Interviewer: The target is a HutD-family protein from Bacteroidota, possibly one domain of it: MKTHILTPQNFQTSQWSGGTTTQLYISPEGATLANRDFKLRISIAKVETSESSFTSLPGVNRKLMILEGEITITHEGHYSKHLKPFDVDTFKGDWKTNSKGTCTDFNVMTTGEQQNEMYYLAMGAAMNYKLKPKSTCKDLFIYATSGNCTLRMLGENHFFHKGDLMVIEDFTIPSISISSPKAFGIVVLEV

The starting minibinder is: MSDKEYELEEVIKLARKLYKKFRDSSKSDDSAEANVEYNKETNTIYIQFRSKNLIIAELYKLK

Predicted starting complex, target first:
């Protein structure tokens, strides 16, 4: 089991015509969105324009969680859906997709037949909350949207702040312990 | 760590507020679960509401 924390100093933010996108994680090392040679890409977008068109990404599966704001996402020929904070939409990268509204969103892109599950945890102060990923979880990602947390795994404490991404590769334990002196919020992604 | 300790009746009122926060934050047609656990060693009540995409939880130390 390999554990490391990525911080804002590790992230790169790009500007586009309607907002910004910050890449938090990409695997394998050296992969890029442009080459589409990744297995997993995690990003946060700040959408500052009221209407957006999504770039077509053939072969890419997407999950999008709203963190702030709200949008109506439309997939032509499929469906249209109103998304509020912590709602998740799952769709194909080659769908013709656009949205109305502004938001901050958490994006997960995968290629191949990878399964994943994403959810949000909002909790008050805790001394020993047990987070229990599914037994099929191979890699665990935890992003702090608010508050600061201590994660305890295998007798070691990992302190991690708002804006950090905890990366746990080859996840092999039944649970992790989370403590925080204040209310906190995290995105949890099980791959 | 919070110093605050609660009377049980306070926890009941807070649980109702937590439920409302959960309901307002989740879609009405999602399946949902509620869990309540008491830990005798720490004298704490854990309350959780969970849907597919959202978990809202609190931990209260009792007086």
């Amino acid at each position: 089991m390999k554990t490391h924390i990525l911080t804002p100093q590790n992230f790169q933010t790009s500007q586009w015509s309607g907002g910004t996108t910050t890449q938090l994680y990409i695997s394998p090392e050296g992969a890029t969105l442009a080459n589409r040679d990744f297995k997993l890409r995690i990003s946060i977008a700040k959408v500052e324009t009221s209407e957006s068109s999504f770039t077509s990404l053939p072969g890419v599966n997407r999950k999008l969680m709203i963190l702030e704001g709200e949008i109506t996402i439309t997939h032509e020929g499929h469906y249209s859906k109103h998304l509020k904070p912590f709602d998740v939409d799952t769709f194909k990268g080659d769908w013709k997709t656009n949205s109305k509204g502004t938001c901050t969103d958490f994006n997960v892109m995968t290629t191949g037949e990878q399964q994943n599950e994403m959810y949000y945890l909002a909790m008050g102060a805790a001394m020993n909350y047990k987070l229990k990923p599914k037994s099929t979880c191979k890699d665990l990602f935890i992003y702090a949207t608010s508050g600061n947390c201590t994660l305890r795994m295998l007798g070691e404490n990992h302190f991690f702040h708002k804006g950090d991404l905890m990366v746990i590769e080859d996840f092999t334990i039944p649970s992790i312990s989370i403590s925080s002196p204040k209310a906190f919020g995290i995105v949890v992604l099980e791959v | 760590m919070s110093d605050k300790e609660y009377e049980l009746e306070e926890v009941i009122k807070l649980a109702r507020k937590l439920y409302k926060k959960f309901r307002d934050s989740s879609k009405s047609d999602d399946s949902a679960e509620a869990n309540v656990e008491y830990n005798k060693e720490t004298n704490t009540i854990y309350i959780q509401f969970r849907s597919k995409n959202l978990i809202i939880a609190e931990l209260y130390k009792l007086k």

Designer: None of these binders has been made or assayed, so every structure and binding effect here is a prediction.

Interviewer: The first step is K27N. What does that lysine touch?

Designer: It sits in a binder loop, against the target's D87 and near the like-charged K81. Predicted binding is essentially unchanged, so the starting design remains the reference. Asparagine avoids the repulsion but only grazes D87, and the two effects may cancel.

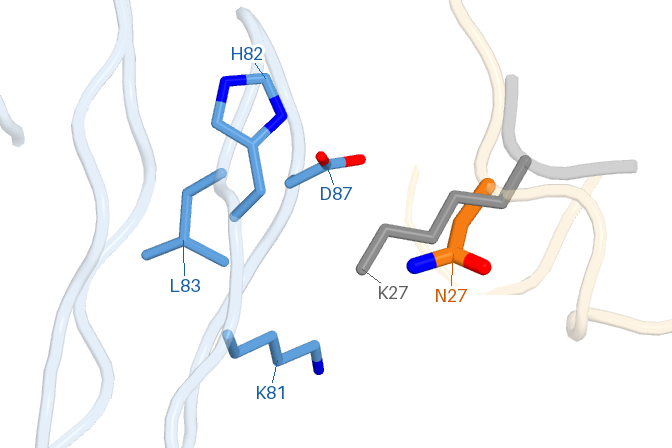
K27N near target K81 and D87, with the old side chain gray, the new one orange and target residues blue. In every panel, a dashed line is a polar contact in that particular model; a bond that most other predictions lack is treated as absent in the text.

Interviewer: What about L54R/A57R/L59I, in the binder's third strand?

Designer: L54 rests on target F86 and Y120. A57 makes backbone hydrogen bonds with A122 and G124 and contacts M123, while L59 skims the stretch around M127. This combination is expected to hurt badly, and we drop it. No reliable pose emerges. Long, charged arginines probably suit these hydrophobic contacts poorly, though the replacements aren't separated.

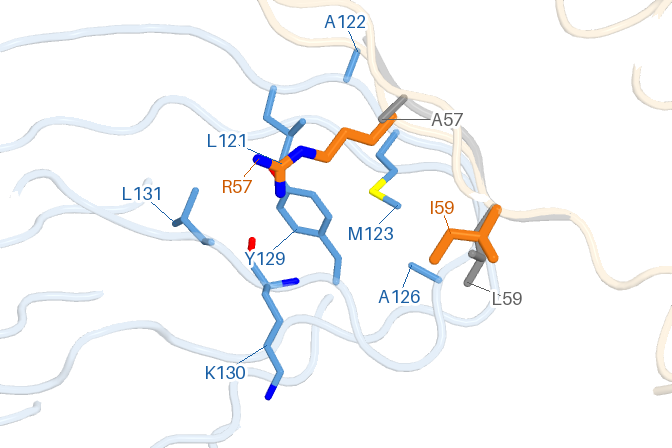
A57R and L59I laid onto the earlier pose, near target A122, M123 and Y129.

Interviewer: And L54K alone?

Designer: That replaces only the leucine against target F86 and Y120. Predicted binding falls sharply, and the reference stays. The binder has no dependable placement, suggesting that the aromatic patch needs a nonpolar partner and tolerates charge poorly.

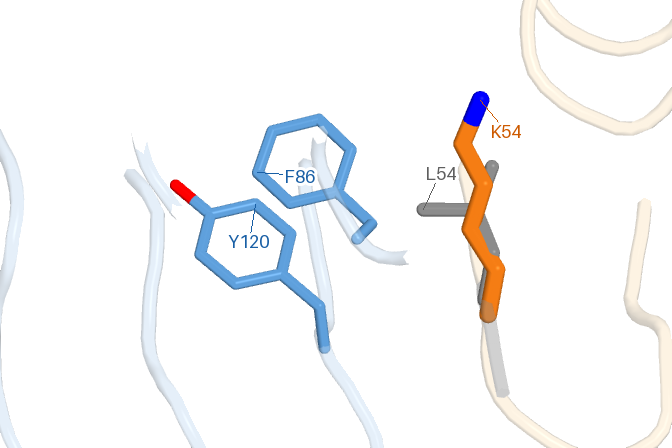
L54K laid onto the earlier pose, beside target F86 and Y120.

Interviewer: Next comes Q48M/K52Y/I55M/A57K.

Designer: Binder Q48 brushes target Y129, and K52 brushes Y119. I55 lies against Y119 and L121, its backbone bonded to Y120 and A122, and A57 continues that strand pairing. Predicted binding is greatly reduced, so none is kept. The pose is uncertain; changing two side chains along the paired strand may disrupt its fit.

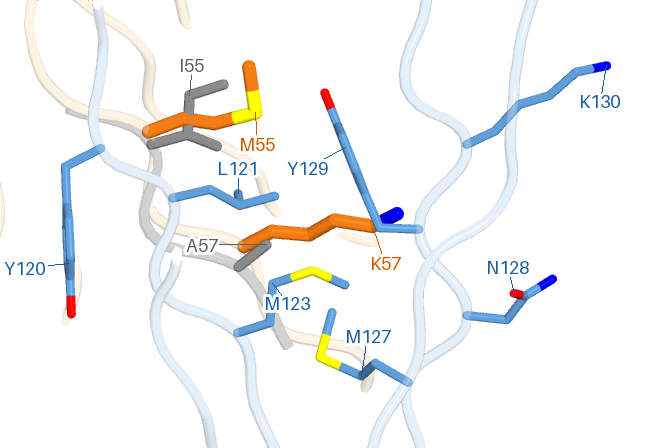
I55M and A57K, with target L121, M123 and Y129.

Interviewer: What does S25A do?

Designer: This serine, in the binder's helix, lightly touches target P85. The replacement is expected to help, and it becomes the reference. Alanine grazes P85 and D87. Elsewhere, binder K27 is no longer near K81, and binder M1 leaves M127. Those changes don't clearly explain the gain; alanine's preference for helices might contribute.

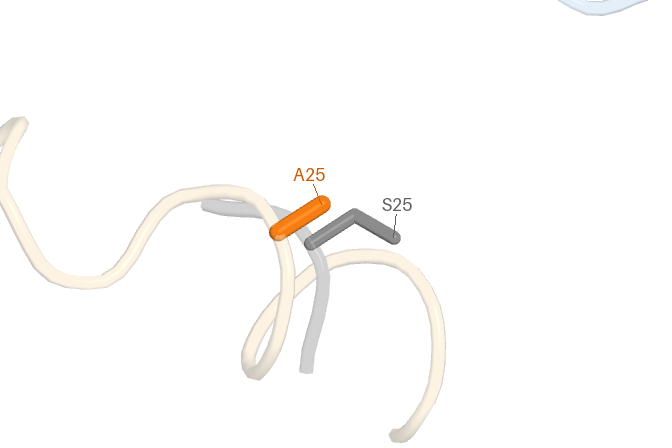
S25A, with no target residue close enough to be drawn.

Interviewer: From there, how does A25W/L54I/I55Y/E58I fare?

Designer: Binder A25 has those light contacts, L54 covers target F86 and Y120, I55 meets Y119, L121 and M123, and E58 skirts G124, A125 and M127. The predicted loss of binding is large, and the set is discarded. No credible pose results. Added bulk at 25 or 55, or different branching at 54, could each be responsible.

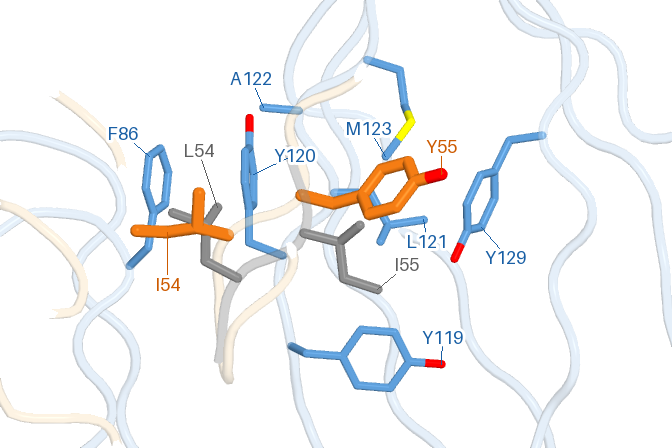
I55Y and L54I laid onto the earlier pose, near target F86, Y119, Y120 and L121.

Interviewer: Take M1L/K52L/I56R/L59R.

Designer: In the reference, binder M1 contacts target P181, K52 grazes M118 and Y119, I56 sits on A122, and L59 on M127. These are expected to hurt severely, so we leave them behind. The complex can't be modelled with confidence. Putting charges at two nonpolar contacts is a plausible cause.

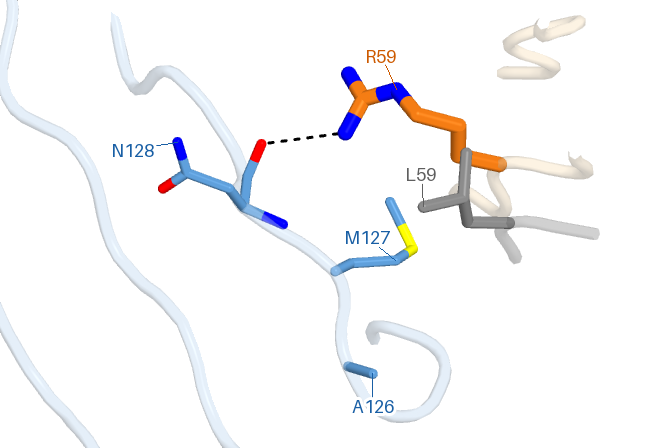
L59R beside target A126, M127 and N128.

Interviewer: What happens with N53K?

Designer: The binder's N53, in the loop before the third strand, leans on target V88 and shares a backbone hydrogen bond with Y120. Predicted binding is reduced, and asparagine stays. Lysine keeps the backbone bond but trades V88 for a salt bridge with D87, while other binder residues gain contacts with Y129 and M127. A compact residue may fit this loop better, and an exposed salt bridge often adds little.

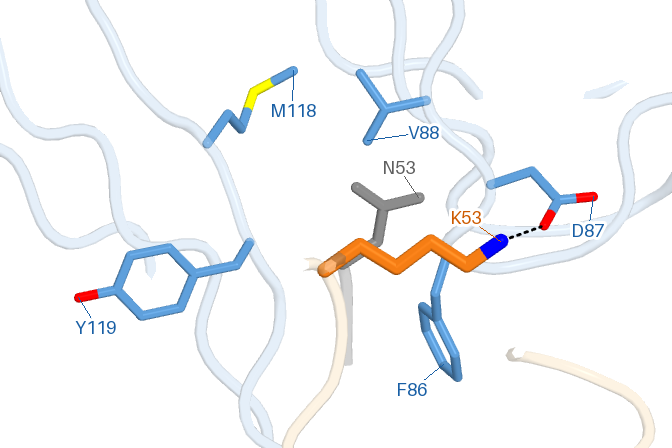
N53K near target F86, D87 and V88.

Interviewer: And K52I/L54V/I56F?

Designer: Binder K52 skims target M118 and Y119, L54 spans F86 and Y120, and I56 meets A122. Modelled binding is much weaker, so the reference holds. I52 only brushes Y119, and V54 reaches F86 but loses Y120, which F56 now contacts along with A122. Phenylalanine may be a poor substitute for leucine's reach, although no replacement is isolated.

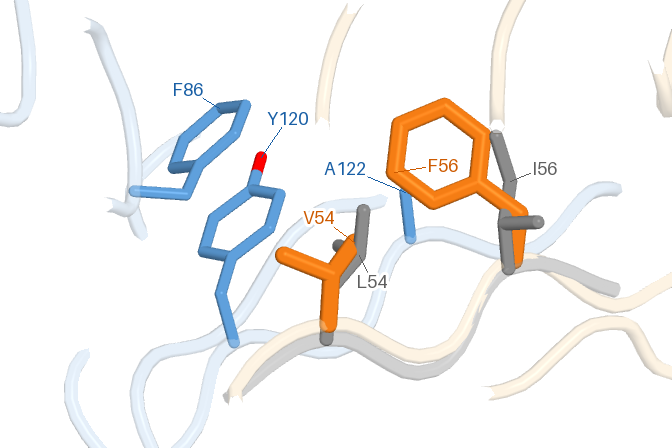
L54V and I56F with target F86, Y120 and A122.

Interviewer: Now Q48V/N53D/I55V.

Designer: Binder Q48 is just touching target Y129, N53 rests on V88, and I55 on Y119, L121 and M123. A steep drop in binding is predicted, and nothing carries forward. There is no trustworthy pose. Aspartate could be repelled by the target's D87, and valine may leave the hydrophobic contact underfilled.

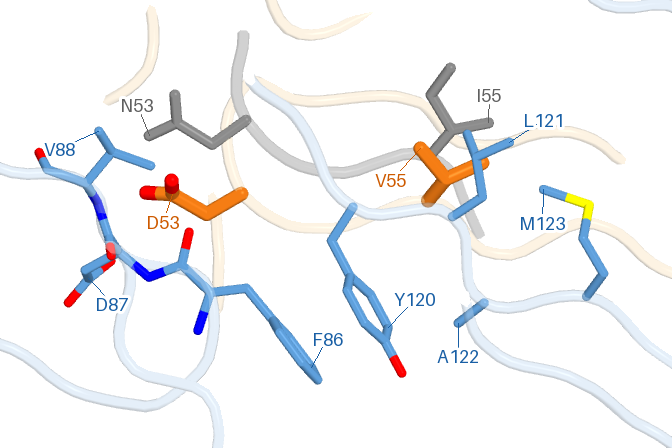
I55V and N53D laid onto the earlier pose, near target D87, V88 and L121.

Interviewer: How about E5K/S26I/K27P/K61R?

Designer: Of these binder residues, only K27 has a steady contact, a faint one with target K84. Predicted binding is improved, and all four enter the reference. I26 now grazes K84 and P27 grazes D87, while K5 and R61 make no lasting contact. Proline might stiffen the loop, but such light contacts explain little, and the credit belongs to the set.

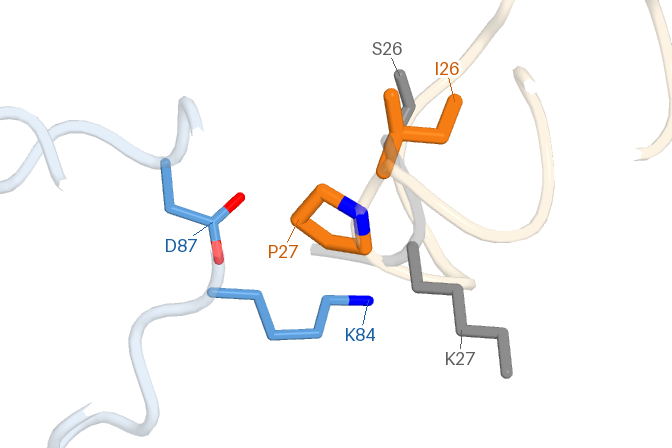
K27P and S26I near target K84 and D87.

Interviewer: What does I56V bring?

Designer: Binder I56 now has only marginal contact with target A122. Predicted binding hardly moves, so isoleucine stays. Valine brushes A122 and M123. Both side chains are branched and favor strands, and the extra carbon seems to do little here.

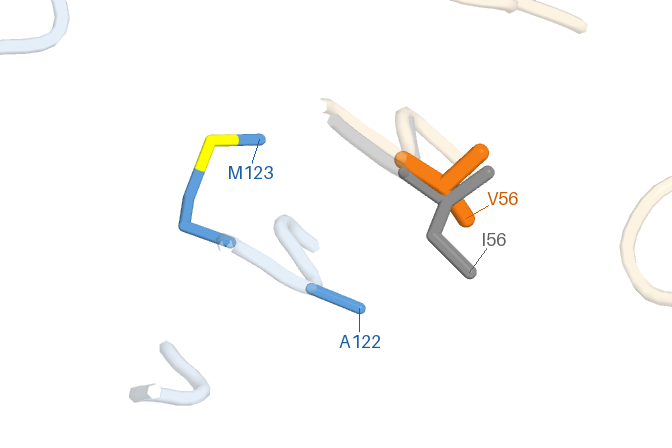
I56V beside target A122 and M123.

Interviewer: Then L54I/I55L/I56L/L59P?

Designer: Binder L54 covers target F86 and Y120, I55 lies on Y119, L121 and M123, I56 skims A122, and L59 meets M127. This is expected to hurt greatly and is not kept. No convincing pose appears. Proline lacks a backbone NH and may distort the strand, or the swapped isomers may fit poorly despite being equally hydrophobic.

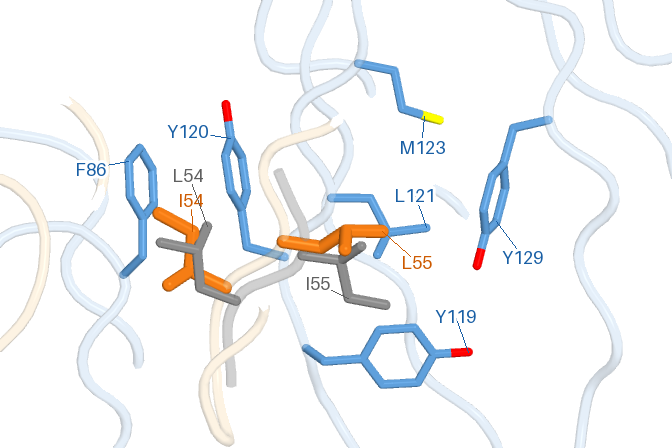
I55L and L54I with target F86, Y119, Y120 and L121.

Interviewer: Consider A32I/N35E/Y46F.

Designer: Binder A32 and N35 have no stable target contact, and Y46, in the second strand, lies against target M127. The set is expected to help and becomes the reference. F46 settles on M123 and Y129, while I32 and E35 still make no steady contact. Losing the hydroxyl may suit that hydrophobic surface, though the other two could act through the binder's fold.

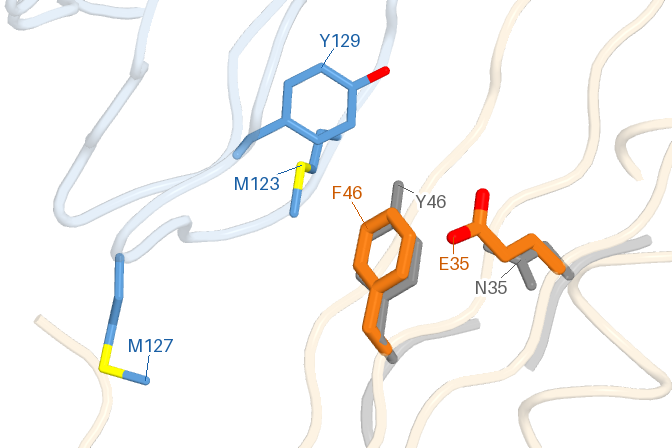
Y46F and N35E, with target M123, M127 and Y129.

Interviewer: Where does D24P/P27R/N53R lead?

Designer: Binder D24 hydrogen-bonds through its backbone to target K84, P27 brushes D87, and N53 rests on V88. Predicted binding is reduced, leaving the reference in place. P24 and R53 preserve the old contacts. R27 forms a salt bridge with D87 and bonds to the backbone of H82, but presses against the positive K81. That repulsion, the lost aspartate or another long side chain at 53 could be the cost.

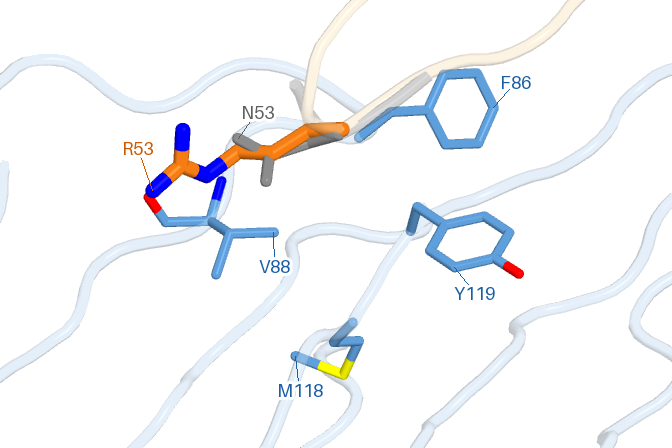
N53R near target F86, V88 and Y119.

Interviewer: And D24S by itself?

Designer: It replaces the helix residue whose backbone bonds to target K84. That is expected to hurt, so aspartate stays. The bond survives, but binder F46 slides from M123 toward M127, and binder T42 loses M127. Aspartate's charge may complement K84, which would fit the proline result too.

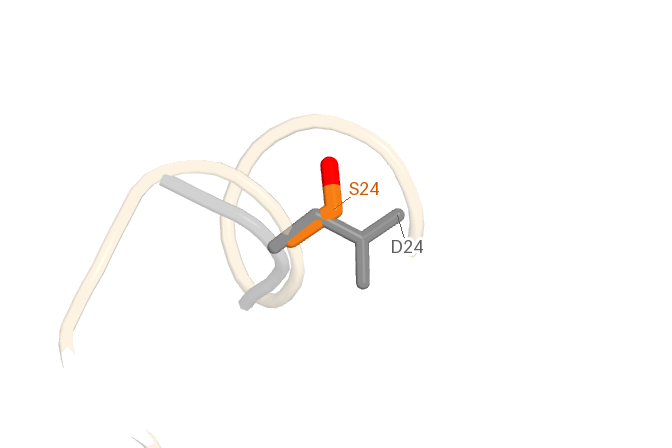
D24S, with no target residue near enough to be drawn.

Interviewer: What of A25W/K52W/I56Y/E58T?

Designer: All four binder residues touch the target lightly: A25 at K84, P85 and D87, K52 at Y119, I56 at A122, and E58 at M123 and G124. Predicted binding drops a long way, and we keep the reference. The pose shifts. W25 reaches F86 and Y56 sits on A122, but W52 finds no steady partner and T58 only grazes G124 and M127. Binder R50 gains a salt bridge with E117, while the D24 bond to K84 and the F46 contact with M123 vanish. The large rings probably push the binder out of position.

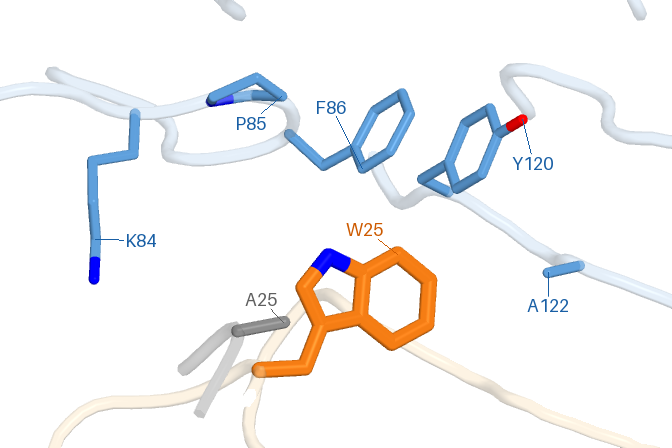
A25W with target K84, P85 and F86.

Interviewer: And M1I?

Designer: The binder's first residue just reaches target S180 and P181. Predicted binding is about the same, so methionine remains. Isoleucine lies against M127 instead, but a chain end is probably too mobile for this to matter much.

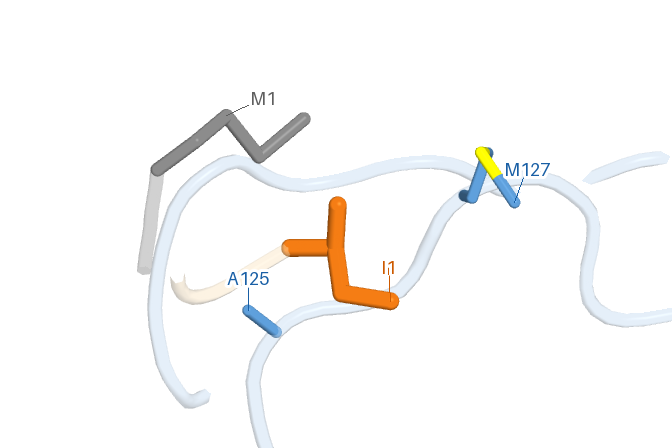
M1I with the old binder laid onto the new pose, near target A125 and M127.

Interviewer: Which design comes out best overall?

Designer: The one carrying E5K/S25A/S26I/K27P/A32I/N35E/Y46F/K61R. Its predicted binding is far better than the starting design's, and its interface is modelled with confidence.

Its sequence is: MSDKKYELEEVIKLARKLYKKFRDAIPSDDSIEAEVEYNKETNTIFIQFRSKNLIIAELYRLK

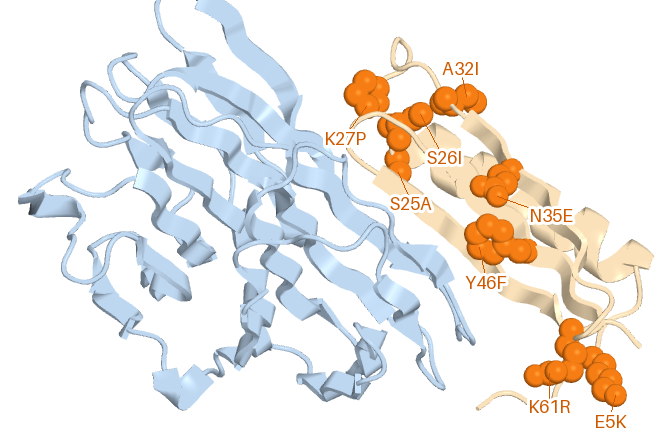
The final complex, with the target pale blue, the binder pale orange and side chains that differ from the start as orange spheres.

Interviewer: So what does this target want from a binder?

Designer: The predictions favor a strand that pairs with the target's backbone at Y120, A122 and G124, through binder N53, I55 and A57. Along it, they favor compact asparagine at 53 against V88, leucine at 54 on F86 and Y120, isoleucine at 55 on Y119 and L121, small alanine at 57 by M123, and leucine at 59 on M127. Position 56 accepts isoleucine or valine. The evidence for 55, 57 and 59 comes only from combined replacements.

Around that strand, the favored binder has F46 on the target's M123 and Y129, Q48 hydrogen-bonding to Y129, and T42 against M127. Its helix has acidic D24 by target K84 and a small alanine at 25.

The predictions argue against positive charge at 53 or 54, and less directly against charge, bulky rings or proline elsewhere in the paired strand. A new salt bridge is no guarantee of better predicted binding. The predicted gains come from leaving that strand intact and adjusting the rest of the binder.